Recognition of aminopyrimidine aminohydrolase by a designed nanobody

The target was aminopyrimidine aminohydrolase from Mesangiospermae: MEKPEKRGVIDTWLDKHHSLYTAATRHDFVISILDGSVDLSSFKTWLGQDYLFVREFAPFVANVLIRAGKESGETSDMEVVLGGLASLNDEIEWFKSEGSKWGVDFSTVVAQKANKEYRRFLEGLMSSEVEYGVVMTAFWAIEAVYQESFAHCLENGNKTPGELTGACNRWGNDGFRQYCSSVKNIAERCLENASGEALVEAEDVLVRVLEHEVAFWEMSRGGQ

The starting nanobody, numbered sequentially rather than by an antibody scheme, was: ELQLVESGGGLVQAGGSLTVSCAASGRTDNYPVMGWSRQAPGKERELVAVILKNGPTVYADTVKGRFTISRDNAKNTLYLQMNSLKPEDTAMYYCAAFIKDDYLKPYWGQGTQVTVSG

Predicted complex (target, then binder):
């Protein structure tokens, strides 16, 4: 039996920013998958944009791995991040398969404004001047939005189209949930020892991730 | 059993260059992530360069622009080209391979010593 998760500062921030968190994890795009009304052209737009995003996200996670190796030595931090990075390698192959299945030619996909802005945000977080706890907070938030969103699409009573359950299972499965919990524990540990300045920056970064995720979902519905 | 064997270490003058290499044997698995770490005397091990299966490379700020990681998948060999070497680059350099297993763990070689004088 798993122990109840201890409440930390991140949980307090999610309470404080509840409406933004809900907008990111229960966005109209996500709900349209859950209720079976999703427009396939919107799904294909998401597929193309997320493929481009994941290509930038993989180097970001590799940078997190370097930080974990320096900041925590050869401890469980590196093992958790490595698991995520290895999973991204499999995810890139999954996108290639899905692109073929849905007729999305990734070579013709152009990053939209929301995608470009999110990638620039990630690039900024790769600086060694960003505190490790701040980076881990952002990393967790990025992973958690997808985990929460796609797990919601698999809840009892869902009307998720059968042809889309593969995508939902990729991030909505129990293994990914446990992985996200492990990343959260690292972030919380770092934040327990953080300066007041680092805590302000970590909360700011959390909010900015949630805002980028909302824009990313909105982009998939035909945005720019 | 995976075995990682580093070679190419040695003594070099500051400003010089050196290439270290790592031969991987004992498994034929794809390695989604490979890298180089180093440990200077009295310091903790530091991961300095990572290369992903599909080619992207990432470097610690302390070596960015001076070091180049590469891999030859046909030979299962990892390289680190080190240019503009500084005395603070003096360390034991370890090859790392990160293999997808039930419990993903880094595998380390025995290391090769790089000493930068002057």
């Amino acid at each position: 039996m798993e122990k109840p998760e201890k409440r930390g500062v991140i949980d307090t921030w999610l309470d404080k920013h509840h409406s933004l968190y809900t907008a990111a994890t229960r966005h109209d795009f996500v709900i349209s998958i859950l209720d079976g009304s999703v427009d396939l052209s919107s799904f294909k737009t998401w597929l193309g944009q997320d493929y481009l995003f994941v290509r930038e996200f993989a180097p970001f996670v590799a940078n997190v791995l370097i930080r974990a190796g320096k900041e925590s030595g050869e401890t469980s931090d590196m093992e958790v991040v490595l698991g995520g990075l290895a999973s991204l390698n499999d995810e890139i192959e999954w996108f290639k398969s899905e692109g073929s299945k849905w007729g999305v030619d990734f070579s013709t996909v152009v990053a939209q404004k929301a995608n470009k802005e999110y990638r620039r945000f990630l690039e900024g977080l790769m600086s060694s001047e960003v505190e490790y706890g701040v980076v881990m907070t952002a990393f967790w938030a990025i992973e958690a939005v997808y985990q929460e969103s796609f797990a919601h699409c698999l809840e009892n009573g869902n009307k998720t189209p059968g042809e889309l359950t593969g995508a939902c299972n990729r991030w909505g499965n129990d293994g990914f949930r446990q992985y996200c919990s492990s990343v959260k524990n690292i972030a919380e540990r770092c934040l327990e020892n953080a300066s007041g300045e680092a805590l302000v920056e970590a909360e700011d970064v959390l909010v900015r991730v949630l805002e980028h995720e909302v824009a990313f979902w909105e982009m998939s519905r035909g945005g720019q | 059993e995976l075995q990682l064997v580093e070679s190419g270490g040695g003594l070099v003058q500051a400003g010089g260059s050196l290439t270290v290499s790592c031969a991987a044997s004992g498994r034929t698995d794809n390695y989604p992530v490979m890298g180089w770490s180093r440990q200077a005397p009295g310091k903790e091990r530091e991961l300095v360069a990572v290369i992903l299966k599909n080619g992207p490379t990432v470097y610690a700020d302390t070596v960015k622009g001076r070091f180049t990681i590469s891999r030859d998948n046909a030979k299962n060999t990892l390289y680190l080209q080190m240019n503009s070497l500084k005395p603070e680059d003096t360390a034991m350099y370890y090859c790392a391979a990160f293999i997808k297993d039930d419990y993903l763990k880094p595998y380390w070689g025995q290391g090769t010593q790089v000493t930068v004088s002057g």

All structures and binding outcomes here were computed, and none was measured.

1. The first candidate combined V58→P in CDR2 with K105→V in CDR3. V58 had rested against target P59, A62, N63 and I66, while K105 only grazed target E79. Our model suggested that the pair severely hindered recognition, with no reliable binding mode found. Proline may have distorted the backbone at a well-packed position, although neither substitution was tested alone. The starting nanobody remained the working design.

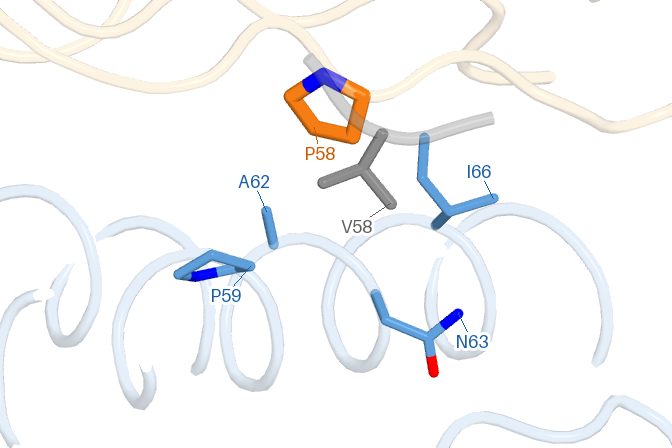
V58→P beside target P59, A62, N63 and I66, with the old side chain gray, the new one orange and target residues blue. These views use one predicted model apiece and draw its polar contacts as dashes; the description keeps to bonds found in a majority of the models.

2. Next came V33→Y, L52→Y, P56→L and P106→L. V33 had contacted target L82 and L85, and L52 target A58 and L85; the prolines brushed target P59 and L82, respectively. Together the substitutions were expected to make binding much weaker, and the binder could not be placed with confidence. The tyrosines may have crowded the target's helices.

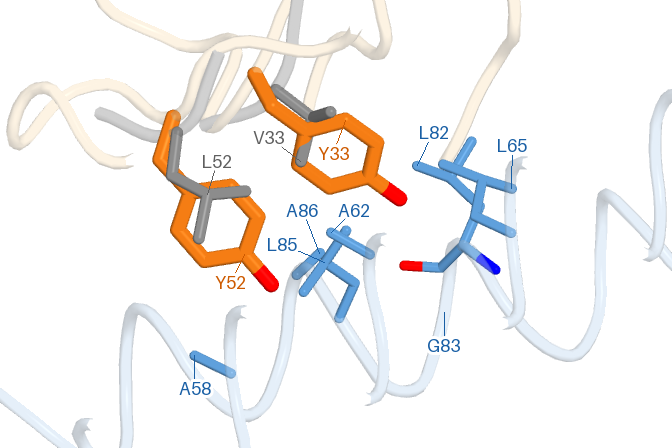
L52→Y and V33→Y, overlaid on the earlier pose, near target A58, L82 and L85.

3. P56→Y alone replaced the CDR2 proline that skimmed target P59. It likely disfavored complex formation strongly, as no dependable complex was predicted. A large aromatic ring seemed a poor fit at this edge of the interface.

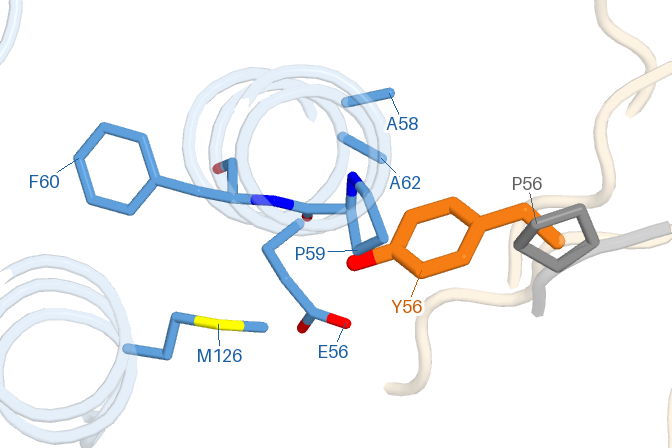
P56→Y, overlaid on the earlier pose, near target E56, P59 and F60.

4. P32→I changed a CDR1 residue that lay against target N89. Our model suggested that it enhanced recognition, and it entered the working design. I32 met target L85 and A86, while binder W108 lost contact with target M78. The branched hydrocarbon probably suited that nonpolar patch well enough to outweigh the loss.

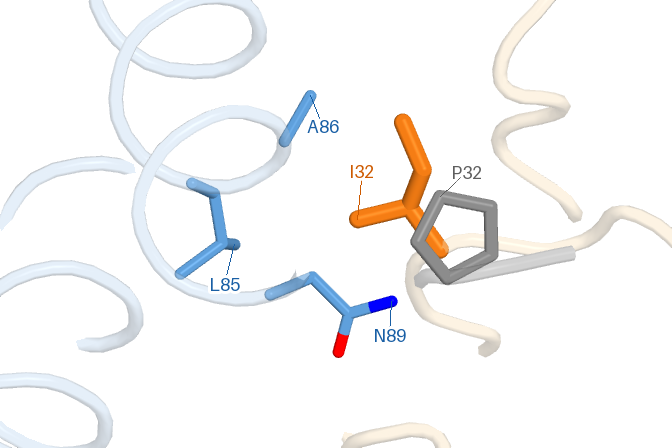
P32→I with target L85, A86 and N89.

5. D29→S in CDR1 accompanied L104→V in CDR3. D29 had no lasting partner, and L104 leaned on target E79. Binding was predicted to tighten, and both were carried forward. V104 now touched target L82, the backbone of I32 gained a hydrogen bond to target N89, and S29 remained free. Exchanging a charged neighbor for a hydrophobic one plausibly helped at binder position 104, but the two substitutions' effects could not be separated.

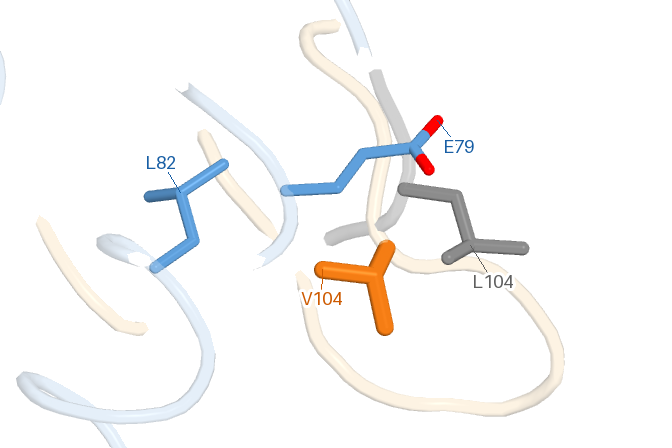
L104→V with target E79 and L82.

6. This candidate carried N54→R, V58→T, Y59→W and F98→E. Binder N54 and Y59 had grazed target I92 and I66, respectively; V58 covered the patch around target A62, and F98 lay on target M78 and L82. The set likely disfavored complex formation strongly, yielding no credible predicted pose. Putting a hydroxyl and a charge into two hydrophobic contacts was a plausible cause.

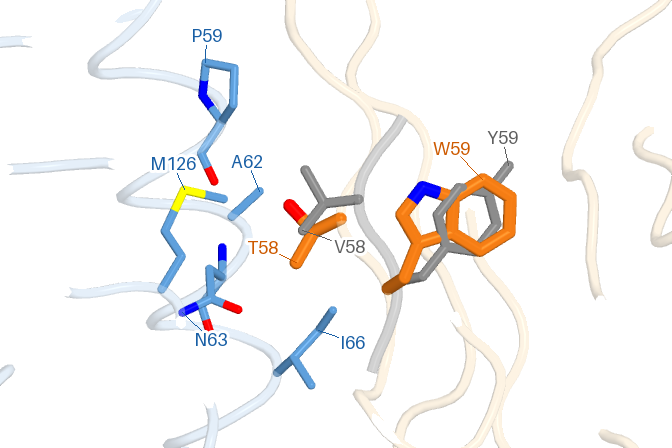
V58→T and Y59→W, overlaid on the earlier pose, near target A62, N63 and I66.

7. N54→S and P56→Y altered CDR2 residues in light contact with target I92 and P59, respectively. Our model suggested that they greatly hindered recognition, and it found no convincing arrangement. Tyrosine had done the same alone in candidate 3, and serine evidently offered no rescue.

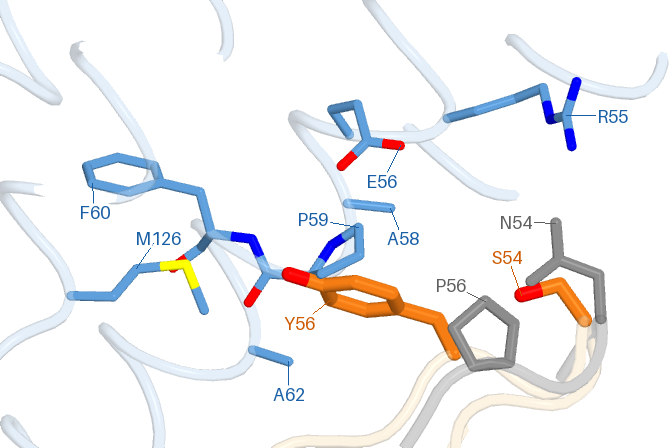
P56→Y and N54→S, overlaid on the earlier pose, near target R55, E56 and P59.

8. I32→Y and V58→F introduced aromatic rings. I32 had engaged target L85, A86 and N89, and V58 target P59, A62, N63 and I66. The pair was expected to weaken binding sharply, and no trustworthy complex emerged. One or both sites may have lacked room for a ring.

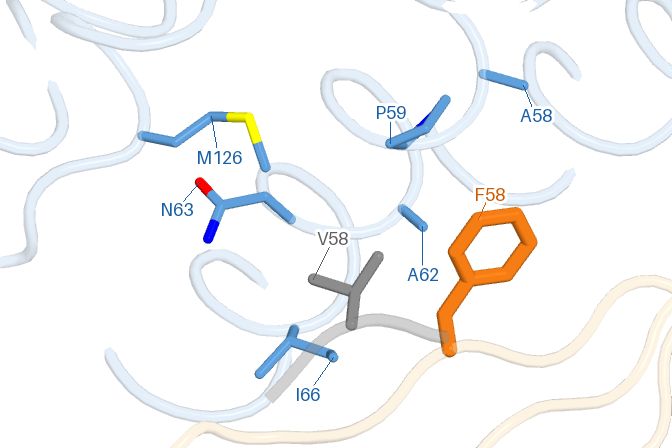
V58→F with target P59, A62, N63 and I66.

9. L52→I was paired with V58→Y. In the working design, L52 sat against target A58, P59 and A62, sharing the last two with binder V58. These substitutions likely disfavored complex formation heavily, since prediction gave no secure pose. Bulk at binder position 58 was again suspect, though isoleucine's different branching could also have mattered.

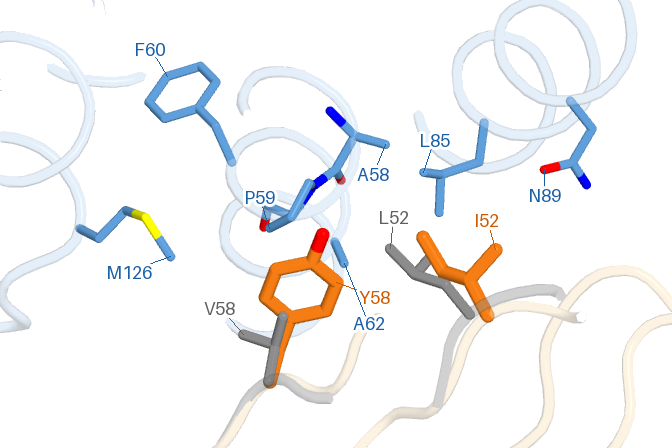
V58→Y and L52→I, overlaid on the earlier pose, near target A58, P59 and A62.

10. P56→F and K105→S replaced the proline bordering target P59 and a lysine without a steady partner. Our model suggested a severe loss of recognition and could not place the binder reliably. The resemblance to P56→Y pointed toward the ring, rather than tyrosine's hydroxyl, as the difficulty.

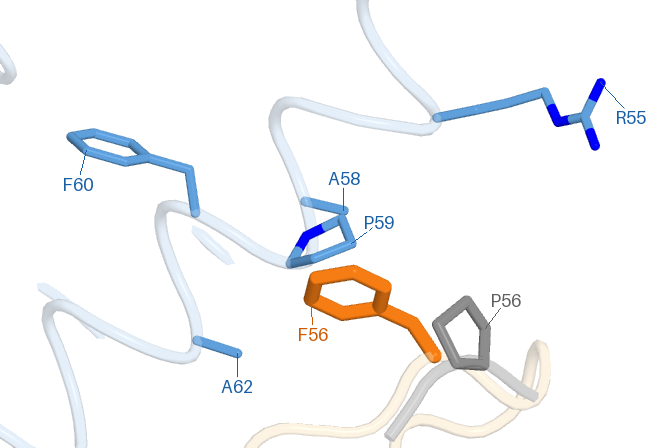
P56→F, overlaid on the earlier pose, near target R55, P59 and F60.

11. I32→H, V33→W, L52→K and K53→Q came together. I32 had contacted target L85, A86 and N89, and V33 brushed target L65, L82 and L85; L52 met the patch around target P59, and K53 lay along target N89. Binding was predicted to be far weaker, with no well-defined complex. A charge among nonpolar residues or the bulk of tryptophan could each have been responsible.

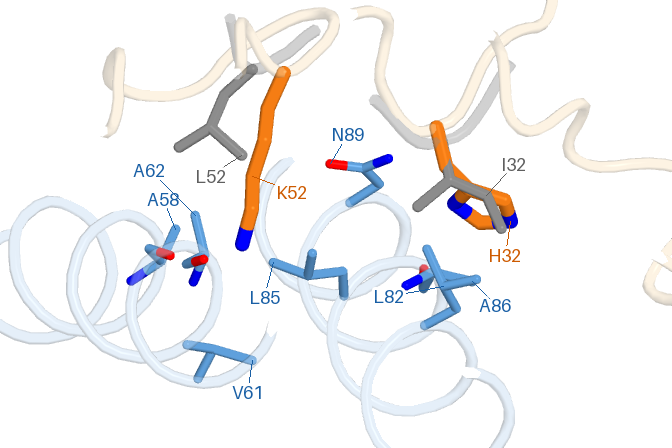
I32→H and L52→K, overlaid on the earlier pose, near target A58, A62, L85 and A86.

12. The next candidate held Y31→N, I32→P, K53→E and N54→T. Y31, I32 and K53 had all touched target N89 to varying degrees, I32 also covered target L85 and A86, and N54 grazed target I92. The modelled combination likely disfavored complex formation strongly. N31 and P32 made no lasting contacts, whereas E53 and T54 kept their predecessors' partners. Binder V33 and K100 gained target L85 and A86, respectively, and L52 lost target A62. Losing the isoleucine's packing and backbone hydrogen bond probably contributed.

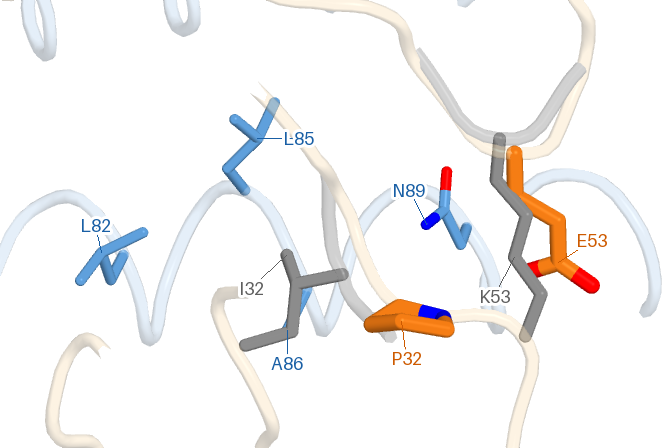
I32→P and K53→E with target L85, A86 and N89.

13. Y31→L and V50→I changed a residue skimming target N89 and another resting on target I66. Our model suggested that they greatly hindered recognition. L31 had no steady partner, but I50 reached target A62, L65 and I66, and binder V33 and K100 gained target L85 and D90, respectively. Meanwhile, I32 lost target L85 and L52 lost target A62. The larger I50 may have unsettled neighboring packing, but the contacts did not explain so large a decline.

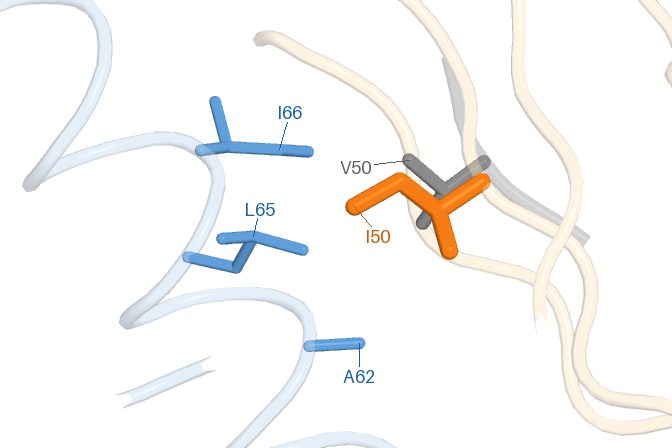
V50→I with target A62, L65 and I66.

14. N54→T and P56→K in CDR2 joined I99→T and P106→T in CDR3. N54 and P56 had lightly touched target I92 and P59, while the others had no persistent contacts. Adding them was expected to make binding tighter, and all four entered the working design. Binder K56 formed a salt bridge with target E56 and lay against target P59; the threonines added no contacts, and L52 lost target A62. Lysine's flexible stem and positive tip offered the likeliest explanation, although no candidate isolated it.

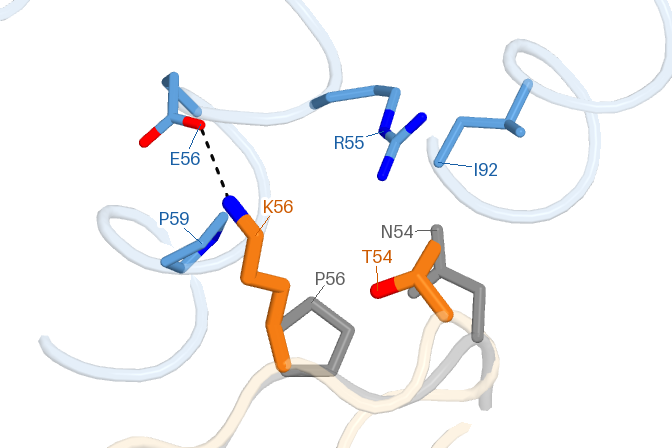
P56→K and N54→T with target R55, E56, P59 and I92.

15. I32→P was combined with Y59→L. By now I32 spanned target L82, L85 and A86 and hydrogen-bonded through its backbone to target N89, while Y59 brushed target N63 and I66. By prediction, the pair likely disfavored complex formation. P32 kept the hydrogen bond and touched target A86 and N89 but neither leucine, and L59 still grazed target I66. Binder V33 and L52 picked up target L85, while F98 lost target M78. As in candidate 4, isoleucine seemed to cover the nonpolar patch better than proline.

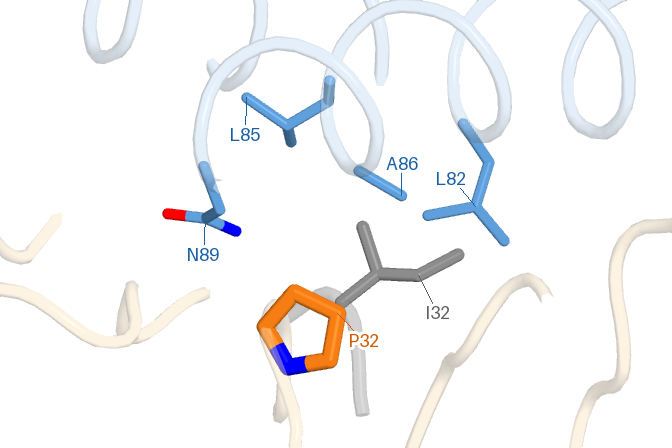
I32→P with target L82, L85, A86 and N89.

16. I32→L, V50→M, V58→N and V104→W each replaced a β-branched residue. I32 and V104 had occupied the patch around target L82, and V50 and V58 the one around target I66. Our model suggested that recognition suffered severely, with no reliable pose remaining. Altered shape, added bulk or the polar asparagine could each have spoiled the fit.

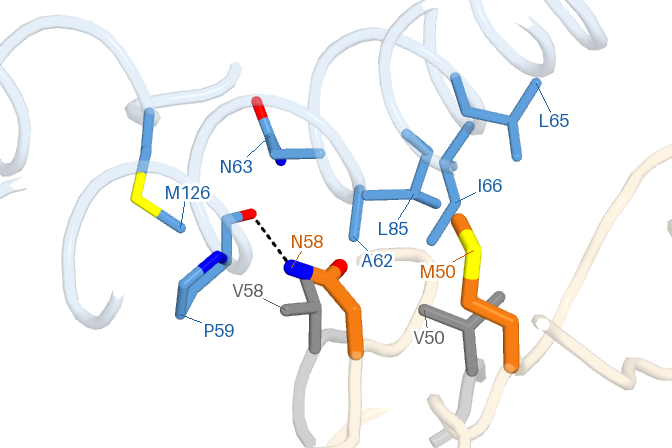
V58→N and V50→M, overlaid on the earlier pose, near target A62, L65 and I66.

17. Y31→I and V33→A changed CDR1, where Y31 had grazed target N89 and V33 target L65, L82 and L85. Binding was predicted to weaken, so the working design stood. The pose shifted: A33 met target L82, and framework L47 reached target M78 and G69, forming a backbone-to-backbone hydrogen bond with the latter. I32, however, left target L82, L85 and A86, a loss that probably outweighed those gains.

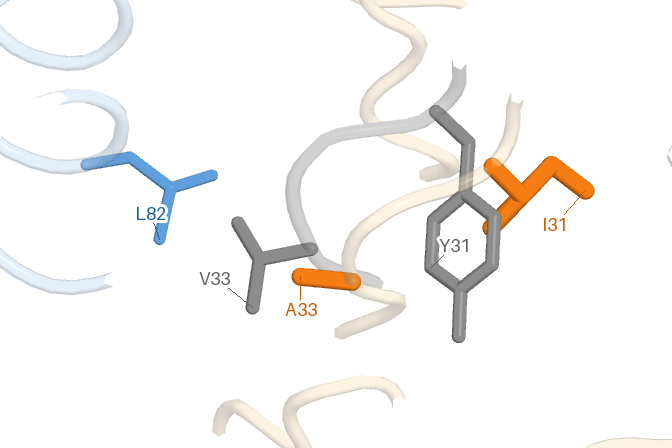
V33→A and Y31→I near target L82, with the old binder overlaid on the new pose.

The best design was candidate 14, which carried D29→S, P32→I, N54→T, P56→K, I99→T, L104→V and P106→T. Its interface was modelled with confidence, and it was predicted to bind far better than the starting nanobody.

Its sequence was: ELQLVESGGGLVQAGGSLTVSCAASGRTSNYIVMGWSRQAPGKERELVAVILKTGKTVYADTVKGRFTISRDNAKNTLYLQMNSLKPEDTAMYYCAAFTKDDYVKTYWGQGTQVTVSG

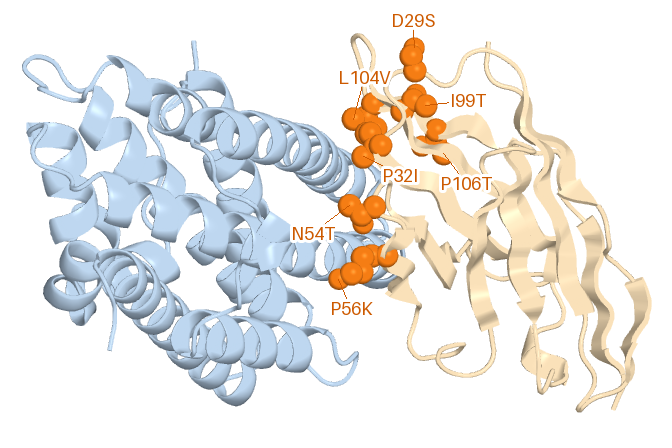
The final complex, with the target pale blue, the binder pale orange and side chains differing from the start as orange spheres.

The predictions favored closely fitted hydrophobic side chains on two helical patches of the target. On one, binder I32 covered target L82, L85 and A86, supported by V104 on target L82 and F98 on target M78 and L82. On the other, binder L47, V50, L52 and V58 covered the face running from target A58 to I66. Polar contacts completed the interface: salt bridges from binder K56 and E46 to target E56 and K70, respectively, hydrogen bonds from binder D61 to target S128, and a backbone hydrogen bond from I32 to target N89, against which binder K53 also rested.

The clearest preferences were for isoleucine over proline at binder position 32 and against an aromatic ring at binder position 56, where the best design had lysine. The predictions also favored keeping V58 and avoiding extra bulk or charge at binder positions 33, 50, 52 and 98, though these positions were only ever changed alongside others.